# Study Guide: Reading a Binder Interface on a GNAT Acetyltransferase

The target is a GNAT family N-acetyltransferase from Rhizobium, or possibly one domain of it. Such enzymes transfer an acetyl group from acetyl-CoA to a substrate. The binder is a 90-residue miniprotein.

Target sequence: MLSDIYLKARRATFTWVDPARFLLEDFATHSKGESIFVCEDAGGTIAGFIAILNADAFIHMLYISAGWQGAGAGTALLQALPGWPRRRYRLKCLVKNKAARRFYEQRGFVVTGLGTSAEGDYNDMVFRPVTDWNL

Starting binder sequence: MSEQEEEDLIYALLHQARSPYRFSFIGGFLQVSSPESVYRAMRRLGISPEDIRAALEVVETATFIGLSPEQERSRELFIRAARAYLEEAR

This is the structural model for those sequences.
């Protein structure tokens, strides 16, 4: 189930790569040792998932299925993370993915740096916990 | 396991219980050391019986895949602690 979603998402996102290079087993390989939280609607359809490297407070993946965009699934996944909202989660967000950047900024993430990857330039982002806001 | 880790688990489950979505986990259950430590954290935080029942429902109804033996035991210890907490509140 998640392997299919991950496969389809990567093929749809990285259109400059031969889609045959993305394999069904990639999800198991790429998520090995990660904690994965899956949200489903009442009927059991997967709305999205988040994968973290828990020891590093690193969000490796946050994926929302088509049809659930804008339905609060991304927020629900963040709120399900250990230590949210007190923990300083971090992530990398492609510069070209302005919708994701806006999503994260609206939820308290701030840009802390820039980098380069095979998928393009990315922003390093860090969650600014409520305690850092003098609460 | 630290006191903060047990509190983080409790709050994460409460957030999940308040969500309109159902949650399932792949290698994602937090480890706890004992049912007594979880129970004491619930008491320390003053979590209402209603909220603990909601968190217990999340753990009881979620699908868990690929849990280590330690994670599976932690799930069981949480359930035991939550049930003890609810029984005391009757």
């Amino acid at each position: 189930m998640l392997s299919d979603i991950y496969l389809k998402a990567r093929r749809a996102t990285f259109t400059w790569v031969d889609p045959a290079r993305f394999l069904l087993e990639d999800f198991a390989t790429h998520s090995k040792g990660e904690s994965i939280f899956v949200c489903e609607d009442a009927g059991g359809t997967i709305a999205g998932f988040i994968a973290i490297l828990n020891a590093d407070a690193f969000i490796h993946m946050l994926y929302i299925s088509a049809g659930w965009q804008g339905a609060g699934a991304g927020t629900a996944l963040l709120q399900a993370l250990p230590g949210w909202p007190r923990r300083r989660y971090r992530l990398k967000c492609l510069v070209k993915n302005k919708a994701a950047r806006r999503f994260y900024e609206q939820r308290g993430f701030v840009v802390t740096g820039l980098g380069t990857s095979a998928e393009g330039d990315y922003n390093d982002m860090v969650f600014r916990p409520v305690t850092d806001w003098n609460l | 396991m630290s006191e903060q880790e047990e509190e983080d688990l409790i709050y994460a489950l409460l957030h999940q219980a308040r969500s309109p979505y159902r949650f399932s986990f792949i290698g994602g259950f937090l480890q706890v050391s004992s049912p007594e430590s979880v129970y004491r954290a619930m008491r320390r935080l003053g979590i209402s019986p209603e909220d603990i029942r909601a968190a217990l429902e999340v753990v009881e109804t979620a699908t868990f895949i690929g849990l280590s033996p330690e994670q599976e035991r932690s799930r069981e210890l949480f359930i035991r602690a939550a049930r003890a907490y609810l029984e005391e509140a009757r």

Every structure and every verdict on binding here comes from computation; nothing has been measured at the bench.

The starting binder meets the target mainly through its first helix and first strand. In the model, binder Arg22, Ser24 and Ile26 pair backbone to backbone with target Glu40, Val38 and Ile36, extending a target strand. Beside that strand, binder Tyr21 and Phe23 reach toward the target helix containing Ala73, Ala76 and Ala80. Binder helix 1 runs near Gln79 and Gly83. Each round below tests substitutions on the baseline, the best design so far.

## Round 1: Q4D

Problem: Gln4 sits near the start of binder helix 1. Q4D replaces its neutral side chain with an acidic one. Where does the variant land relative to the baseline?

Solution: On par, by prediction. Gln4 only grazes target Arg86, and Asp4 does no more. An acid near an arginine sounds promising, but the contact probably stays too slight to matter. Elsewhere, binder Gln16 loses its hydrogen bond to the backbone of target Ala80. The baseline stays unchanged.

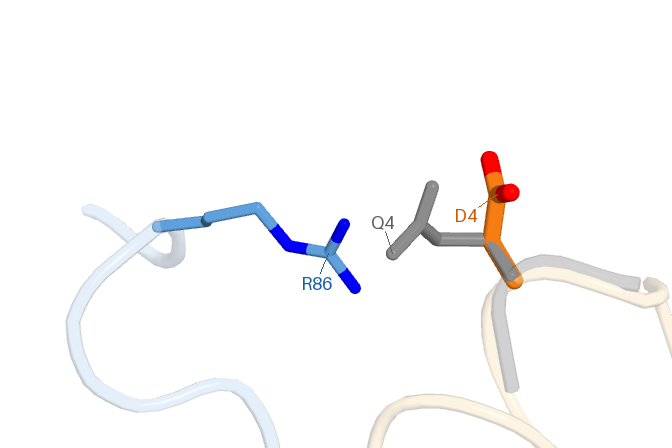
Close-up of Q4D near target Arg86, with the old side chain in gray, the new one in orange and the target in blue. Dashes in these pictures mark polar contacts in a single prediction; the description keeps to bonds found in a majority of the models.

## Round 2: H15N and S24V

Problem: Two substitutions arrive together: H15N in helix 1 and S24V in strand 1. After both, how well does this binder bind?

Solution: Probably about as well as before. Asn15 still packs against target Gln79 and adds a hydrogen bond to its backbone. Val24 keeps the backbone pairing with target Val38 but, lacking a polar group, loses the hydrogen bond to Glu40. Binder Phe23 also gives up its contact with Leu77. Gains and losses may offset each other, though the pair cannot show this. Neither substitution is carried forward.

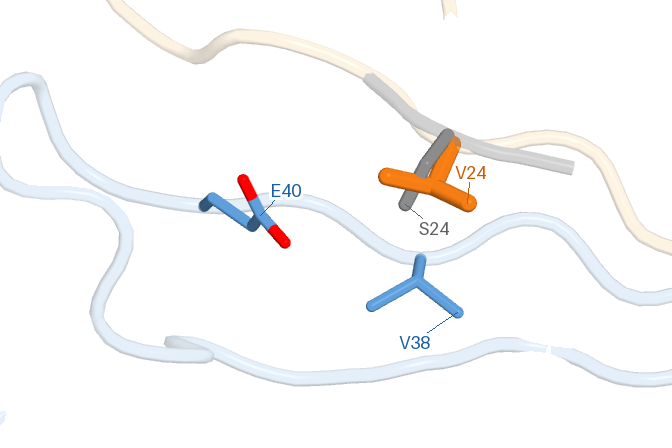
Close-up of S24V with target Val38 and Glu40.

## Round 3: Q16M

Problem: Gln16 lies on helix 1, facing the target. Q16M swaps a polar side chain for a flexible hydrophobic one. Classify its effect on interface affinity: enhancing, neutral or detrimental?

Solution: Enhancing, according to the prediction. Gln16 packs against target Ala80 and hydrogen-bonds to its backbone; Met16 keeps the packing and drops the bond. A likely reason is that a greasy side chain suits the nonpolar alanine better. Phe23 loses its contact with Leu77, so the gain is not a matter of more contacts. Q16M joins the baseline.

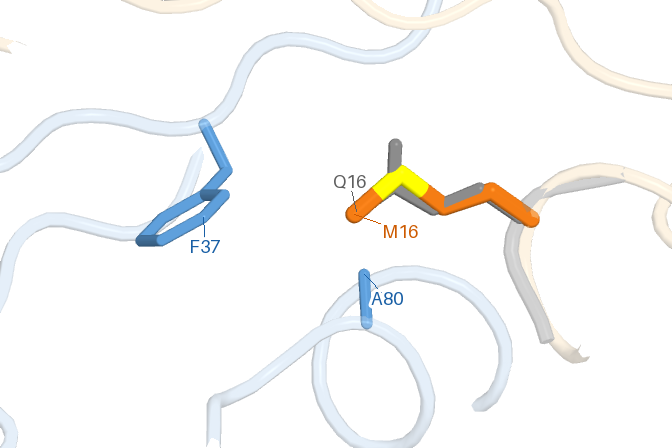
Close-up of Q16M with target Phe37 and Ala80.

## Round 4: Y21I

Problem: Tyr21 occupies the loop just before binder strand 1. Y21I trades its aromatic ring for a smaller, branched aliphatic chain. How does the variant stack up against the baseline on binding?

Solution: Far behind it, the model predicts. Tyr21 packs among target Cys39, Glu40, Ala47, Trp68, Ala73 and Ala76, and hydrogen-bonds to the backbone of Ala71. With Ile21 the model finds no dependable placement, so new contacts cannot be read. Isoleucine has neither the ring nor the hydroxyl, which plausibly explains the large drop. Tyr21 stays in the baseline.

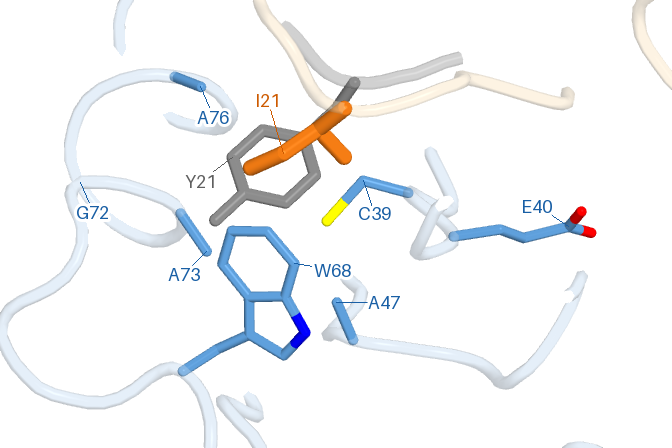
Close-up of Y21I with target Cys39, Glu40, Ala47, Trp68, Gly72, Ala73 and Ala76.

## Round 5: D8T and A12F

Problem: Both substitutions fall on helix 1. D8T removes an acidic group, and A12F puts a bulky ring where a small alanine was. Is the variant worse at binding than the baseline?

Solution: Yes, much worse by prediction. Asp8 packs on target Gly83 and forms a salt bridge with Arg86, which threonine cannot replace. Ala12 lies lightly against Gln79, Ala80 and Leu81, where a phenylalanine may be too large. The variant has no reliable pose, and the two effects cannot be separated. The baseline keeps Asp8 and Ala12.

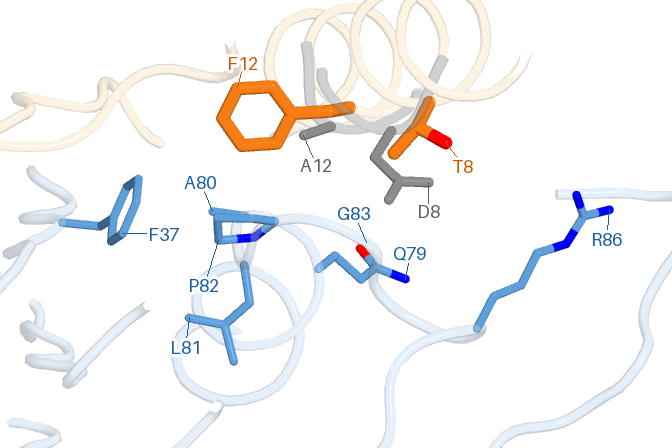
Close-up of D8T and A12F with target Phe37, Gln79, Ala80, Leu81, Pro82, Gly83 and Arg86.

## Round 6: A12G and Y21R

Problem: A12G trims helix 1 to a bare glycine, while Y21R puts a long, charged chain in the loop before strand 1. Where does the variant land relative to the baseline?

Solution: Far below it, in the model's estimate. Again no trustworthy pose emerges. Arg21 lacks the aromatic ring that Tyr21 places among Cys39, Trp68 and the target alanines, and Y21I alone was already predicted to be very harmful. That makes position 21 a likely contributor, but A12G may add to the damage, since glycine tends to loosen helices. Both are dropped.

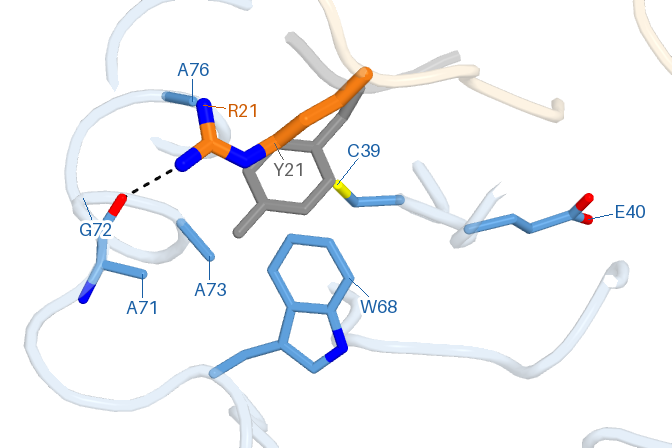
Close-up of Y21R with target Cys39, Glu40, Trp68, Ala71, Gly72, Ala73 and Ala76.

## Round 7: D8W and S24Q

Problem: D8W replaces an acid on helix 1 with the largest aromatic side chain. S24Q lengthens a polar side chain on strand 1. After both, how well does this binder bind?

Solution: Probably much better than before. Asp8's salt bridge with target Arg86 disappears, but Trp8 packs on Pro82, Gly83, Arg87 and Trp133. Gln24 keeps the backbone pairing with Val38, packs on Val38 and Glu40, and hydrogen-bonds to Glu40. Binder Tyr11 and Leu14 also gain contact with Leu135. Broader contact is the plausible reason, though the round cannot divide the credit. Both substitutions join Q16M in the baseline.

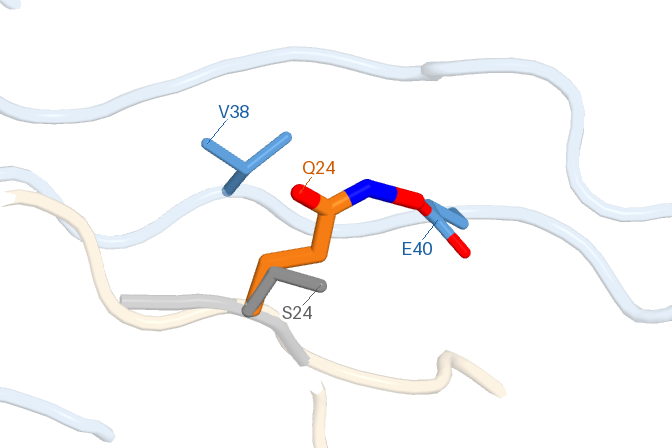
Close-up of S24Q with target Val38 and Glu40.

## Round 8: E7W and M16Y

Problem: E7W exchanges an acid on helix 1 for a large aromatic, and M16Y puts a ring at position 16. Classify the effect on interface affinity: enhancing, neutral or detrimental?

Solution: Strongly detrimental, by prediction. Glu7 forms a salt bridge with target Arg86 and also contacts Trp133; Trp7 holds no steady contact. Tyr16, by contrast, gains: it packs on Phe37 and Ala80 and hydrogen-bonds to Ala80's backbone. Losing the acid beside Arg86 is a reasonable suspect, but M16Y is not cleared. The baseline keeps Glu7 and Met16.

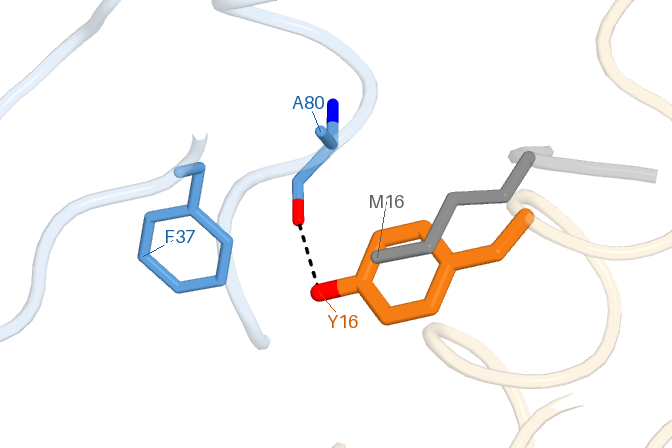
Close-up of M16Y with target Phe37 and Ala80.

## Round 9: F25M and S48P

Problem: F25M replaces a ring on strand 1 with a flexible chain. S48P changes a loop residue. How does the variant stack up against the baseline on binding?

Solution: Roughly level, the prediction says. Met25 packs on target Phe37 just as Phe25 does, so one hydrophobic residue seems able to stand in for another. Position 48 has no steady target contact before or after. Met16 gains contact with Phe37, while Tyr11 loses Leu135. The baseline does not change.

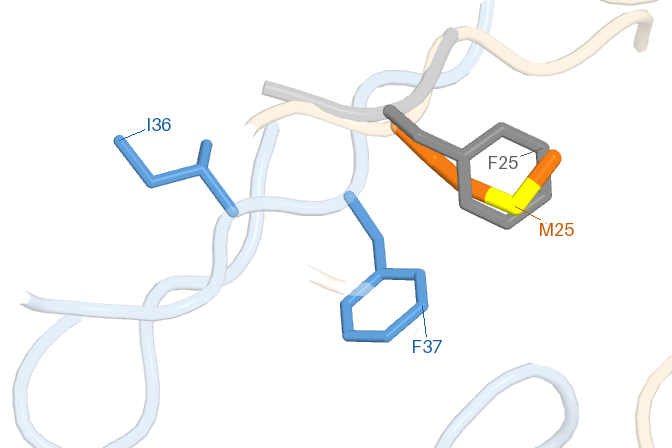
Close-up of F25M with target Ile36 and Phe37.

## Round 10: E88A

Problem: Glu88 lies on helix 4, near the end of the binder. E88A removes its charge. Is the variant worse at binding than the baseline?

Solution: No, the two are predicted to be comparable. Neither Glu88 nor Ala88 holds a steady contact with the target, so losing the charge probably has little to act on. Glu88 remains.

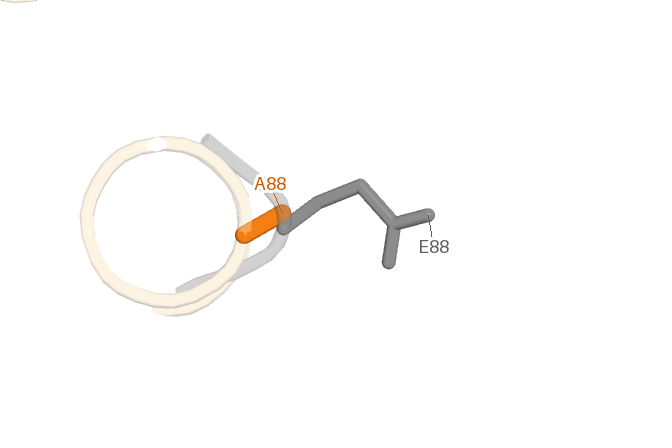
Close-up of E88A, with no target residue close enough to be drawn.

## Round 11: R18K and F25M

Problem: R18K swaps one positive side chain for another near the end of helix 1, alongside F25M on strand 1. Where does the variant land relative to the baseline?

Solution: On par, as far as the model can tell. Lys18 packs on target Leu135 as Arg18 does, and Met25 still packs on Phe37. Both substitutions preserve the general character of the side chain, which fits the flat result. Neither is adopted.

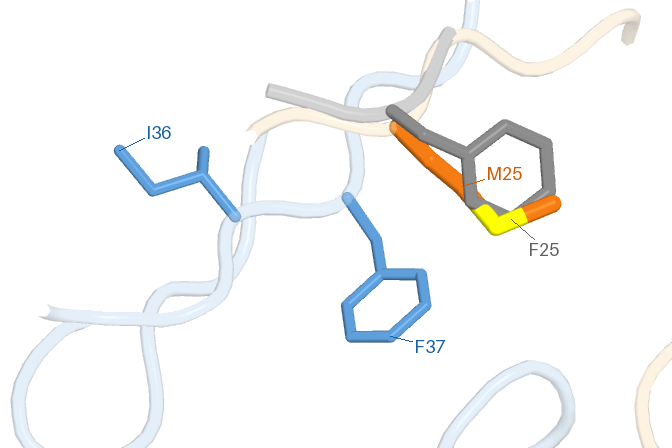
Close-up of F25M with target Ile36 and Phe37.

## Round 12: Y11R and Y21F

Problem: Y11R puts a charge in place of a ring on helix 1. Y21F removes only the hydroxyl from the loop tyrosine. After both, how well does this binder bind?

Solution: Probably less well than before. Tyr11 packs on target Trp133 and Leu135; Arg11 holds neither. Phe21 keeps the packing around Trp68 and the alanines but loses the hydrogen bond to Ala71's backbone. Either loss could weaken binding, and the pair leaves their shares open. The baseline retains both tyrosines.

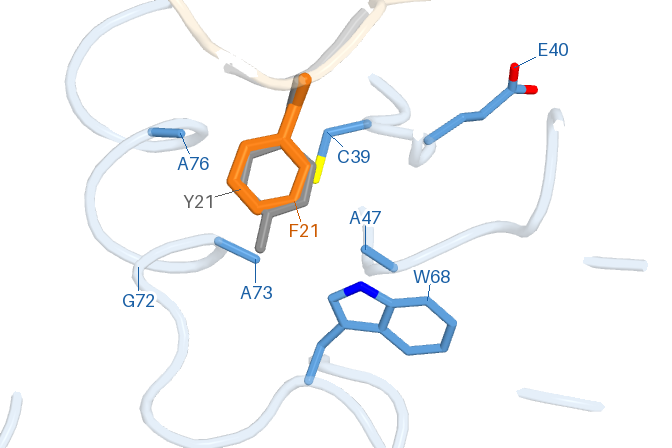
Close-up of Y21F with target Cys39, Glu40, Ala47, Trp68, Gly72, Ala73 and Ala76.

## Round 13: W8D and Y11R

Problem: W8D restores the original acid on helix 1, and Y11R again replaces the nearby tyrosine. Classify the effect on interface affinity: enhancing, neutral or detrimental?

Solution: Detrimental, in the model's view. Asp8 regains its salt bridge with target Arg86 but gives up Trp8's packing on Pro82, Gly83, Arg87 and Trp133. Arg11 again loses Trp133 and Leu135. The regained charge pair apparently does not make up for two lost aromatic contacts, though their separate costs stay unknown. Trp8 and Tyr11 stay.

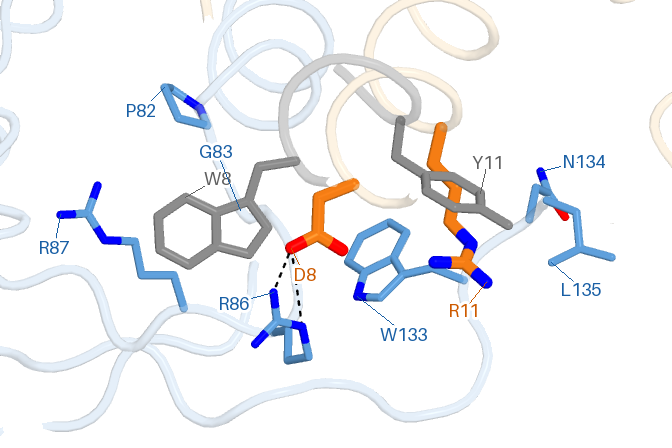
Close-up of W8D and Y11R with target Pro82, Gly83, Arg86, Arg87, Trp133, Asn134 and Leu135.

## Round 14: M16S and F23R

Problem: M16S shortens a helix 1 side chain and makes it polar. F23R places a charge on strand 1. How does the variant stack up against the baseline on binding?

Solution: Far behind it, by prediction. Met16 packs on target Ala80, and Phe23 on Cys39, Ala76 and Ala80. The variant has no dependable pose. Two hydrophobic side chains are replaced by polar ones against a largely nonpolar surface, a likely cause, but the round does not say which matters more. Both originals remain.

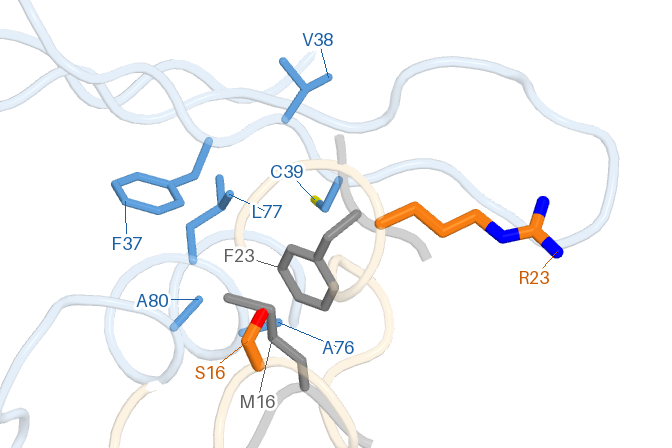
Close-up of M16S and F23R, the variant laid onto the earlier design's pose, with target Phe37, Val38, Cys39, Ala76, Leu77 and Ala80.

## Round 15: F25M

Problem: F25M now stands alone on strand 1. Is the variant worse at binding than the baseline?

Solution: No, they are predicted to be comparable. Met25 keeps the packing on target Phe37. Met16 gains contact with Phe37, and Arg18 gains a hydrogen bond to Leu135's backbone, yet these extras bring no clear predicted benefit. Phe25 stays in the baseline.

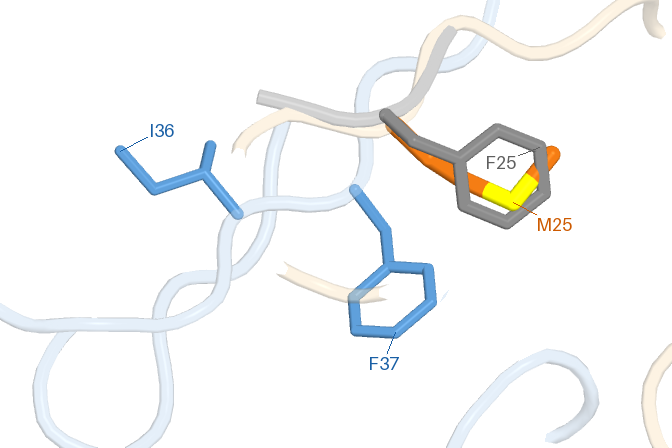
Close-up of F25M with target Ile36 and Phe37.

## Round 16: Q24R and L30P

Problem: Q24R puts a positive charge on strand 1, and L30P stiffens a loop. Where does the variant land relative to the baseline?

Solution: Below it, the model predicts. Arg24 keeps the backbone pairing with target Val38 and forms a salt bridge with Glu40, but Gln24's packing goes. Pro30 loses Leu30's contact with Pro82. That lost hydrophobic contact may contribute, though the round does not isolate it. Neither substitution is kept.

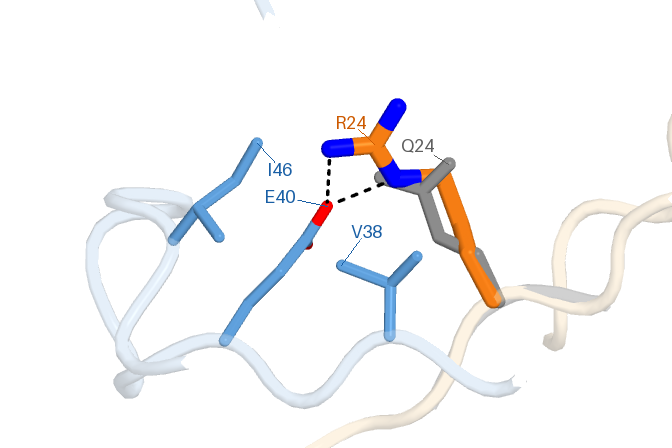
Close-up of Q24R with target Ile46, Val38 and Glu40.

## The Final Design and Its Lessons

The best design overall is the baseline set in Round 7: the starting binder plus Q16M, D8W and S24Q. It is predicted to bind far better than the start.

Final binder sequence: MSEQEEEWLIYALLHMARSPYRFQFIGGFLQVSSPESVYRAMRRLGISPEDIRAALEVVETATFIGLSPEQERSRELFIRAARAYLEEAR

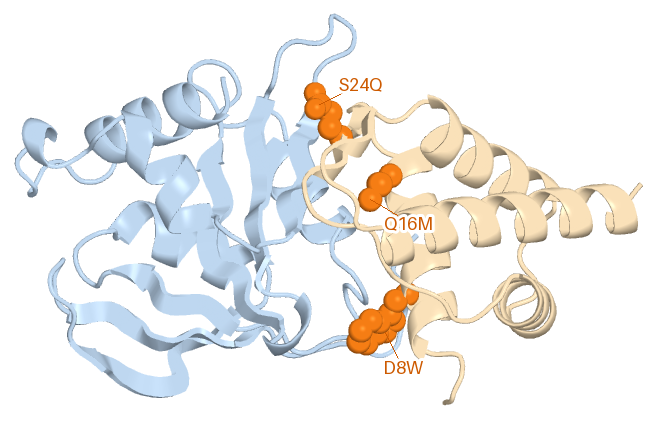
The whole final complex, target in pale blue and binder in pale orange, with side chains that differ from the start shown as orange spheres.

What does this target want from a binder? The predictions favor an aromatic anchor at position 21, among Cys39, Trp68, Ala73 and Ala76. Tyrosine is the safest choice there: isoleucine alone is predicted to be very costly, and phenylalanine appears only in a weaker pair. At position 16, methionine beats glutamine against Ala80, while serine and tyrosine appear only in poor pairs.

Along helix 1, the predictions favor Trp8 and Tyr11 facing Pro82, Gly83, Trp133 and Leu135, with Glu7 kept beside Arg86. This advice rests on paired substitutions, so each residue's share is uncertain. On strand 1, backbone pairing with Ile36, Val38 and Glu40 frames the interface. A hydrophobic residue at 23 looks sensible, glutamine at 24 belongs to the best design, and position 25 accepts phenylalanine or methionine.

What is best avoided is a charged residue at 21 and, with less certainty, at 11 or 23. Changing Ala12 also looks risky, though it was never tested alone. Positions 4 and 88 appear tolerant, so effort is better spent where the binder touches the target firmly.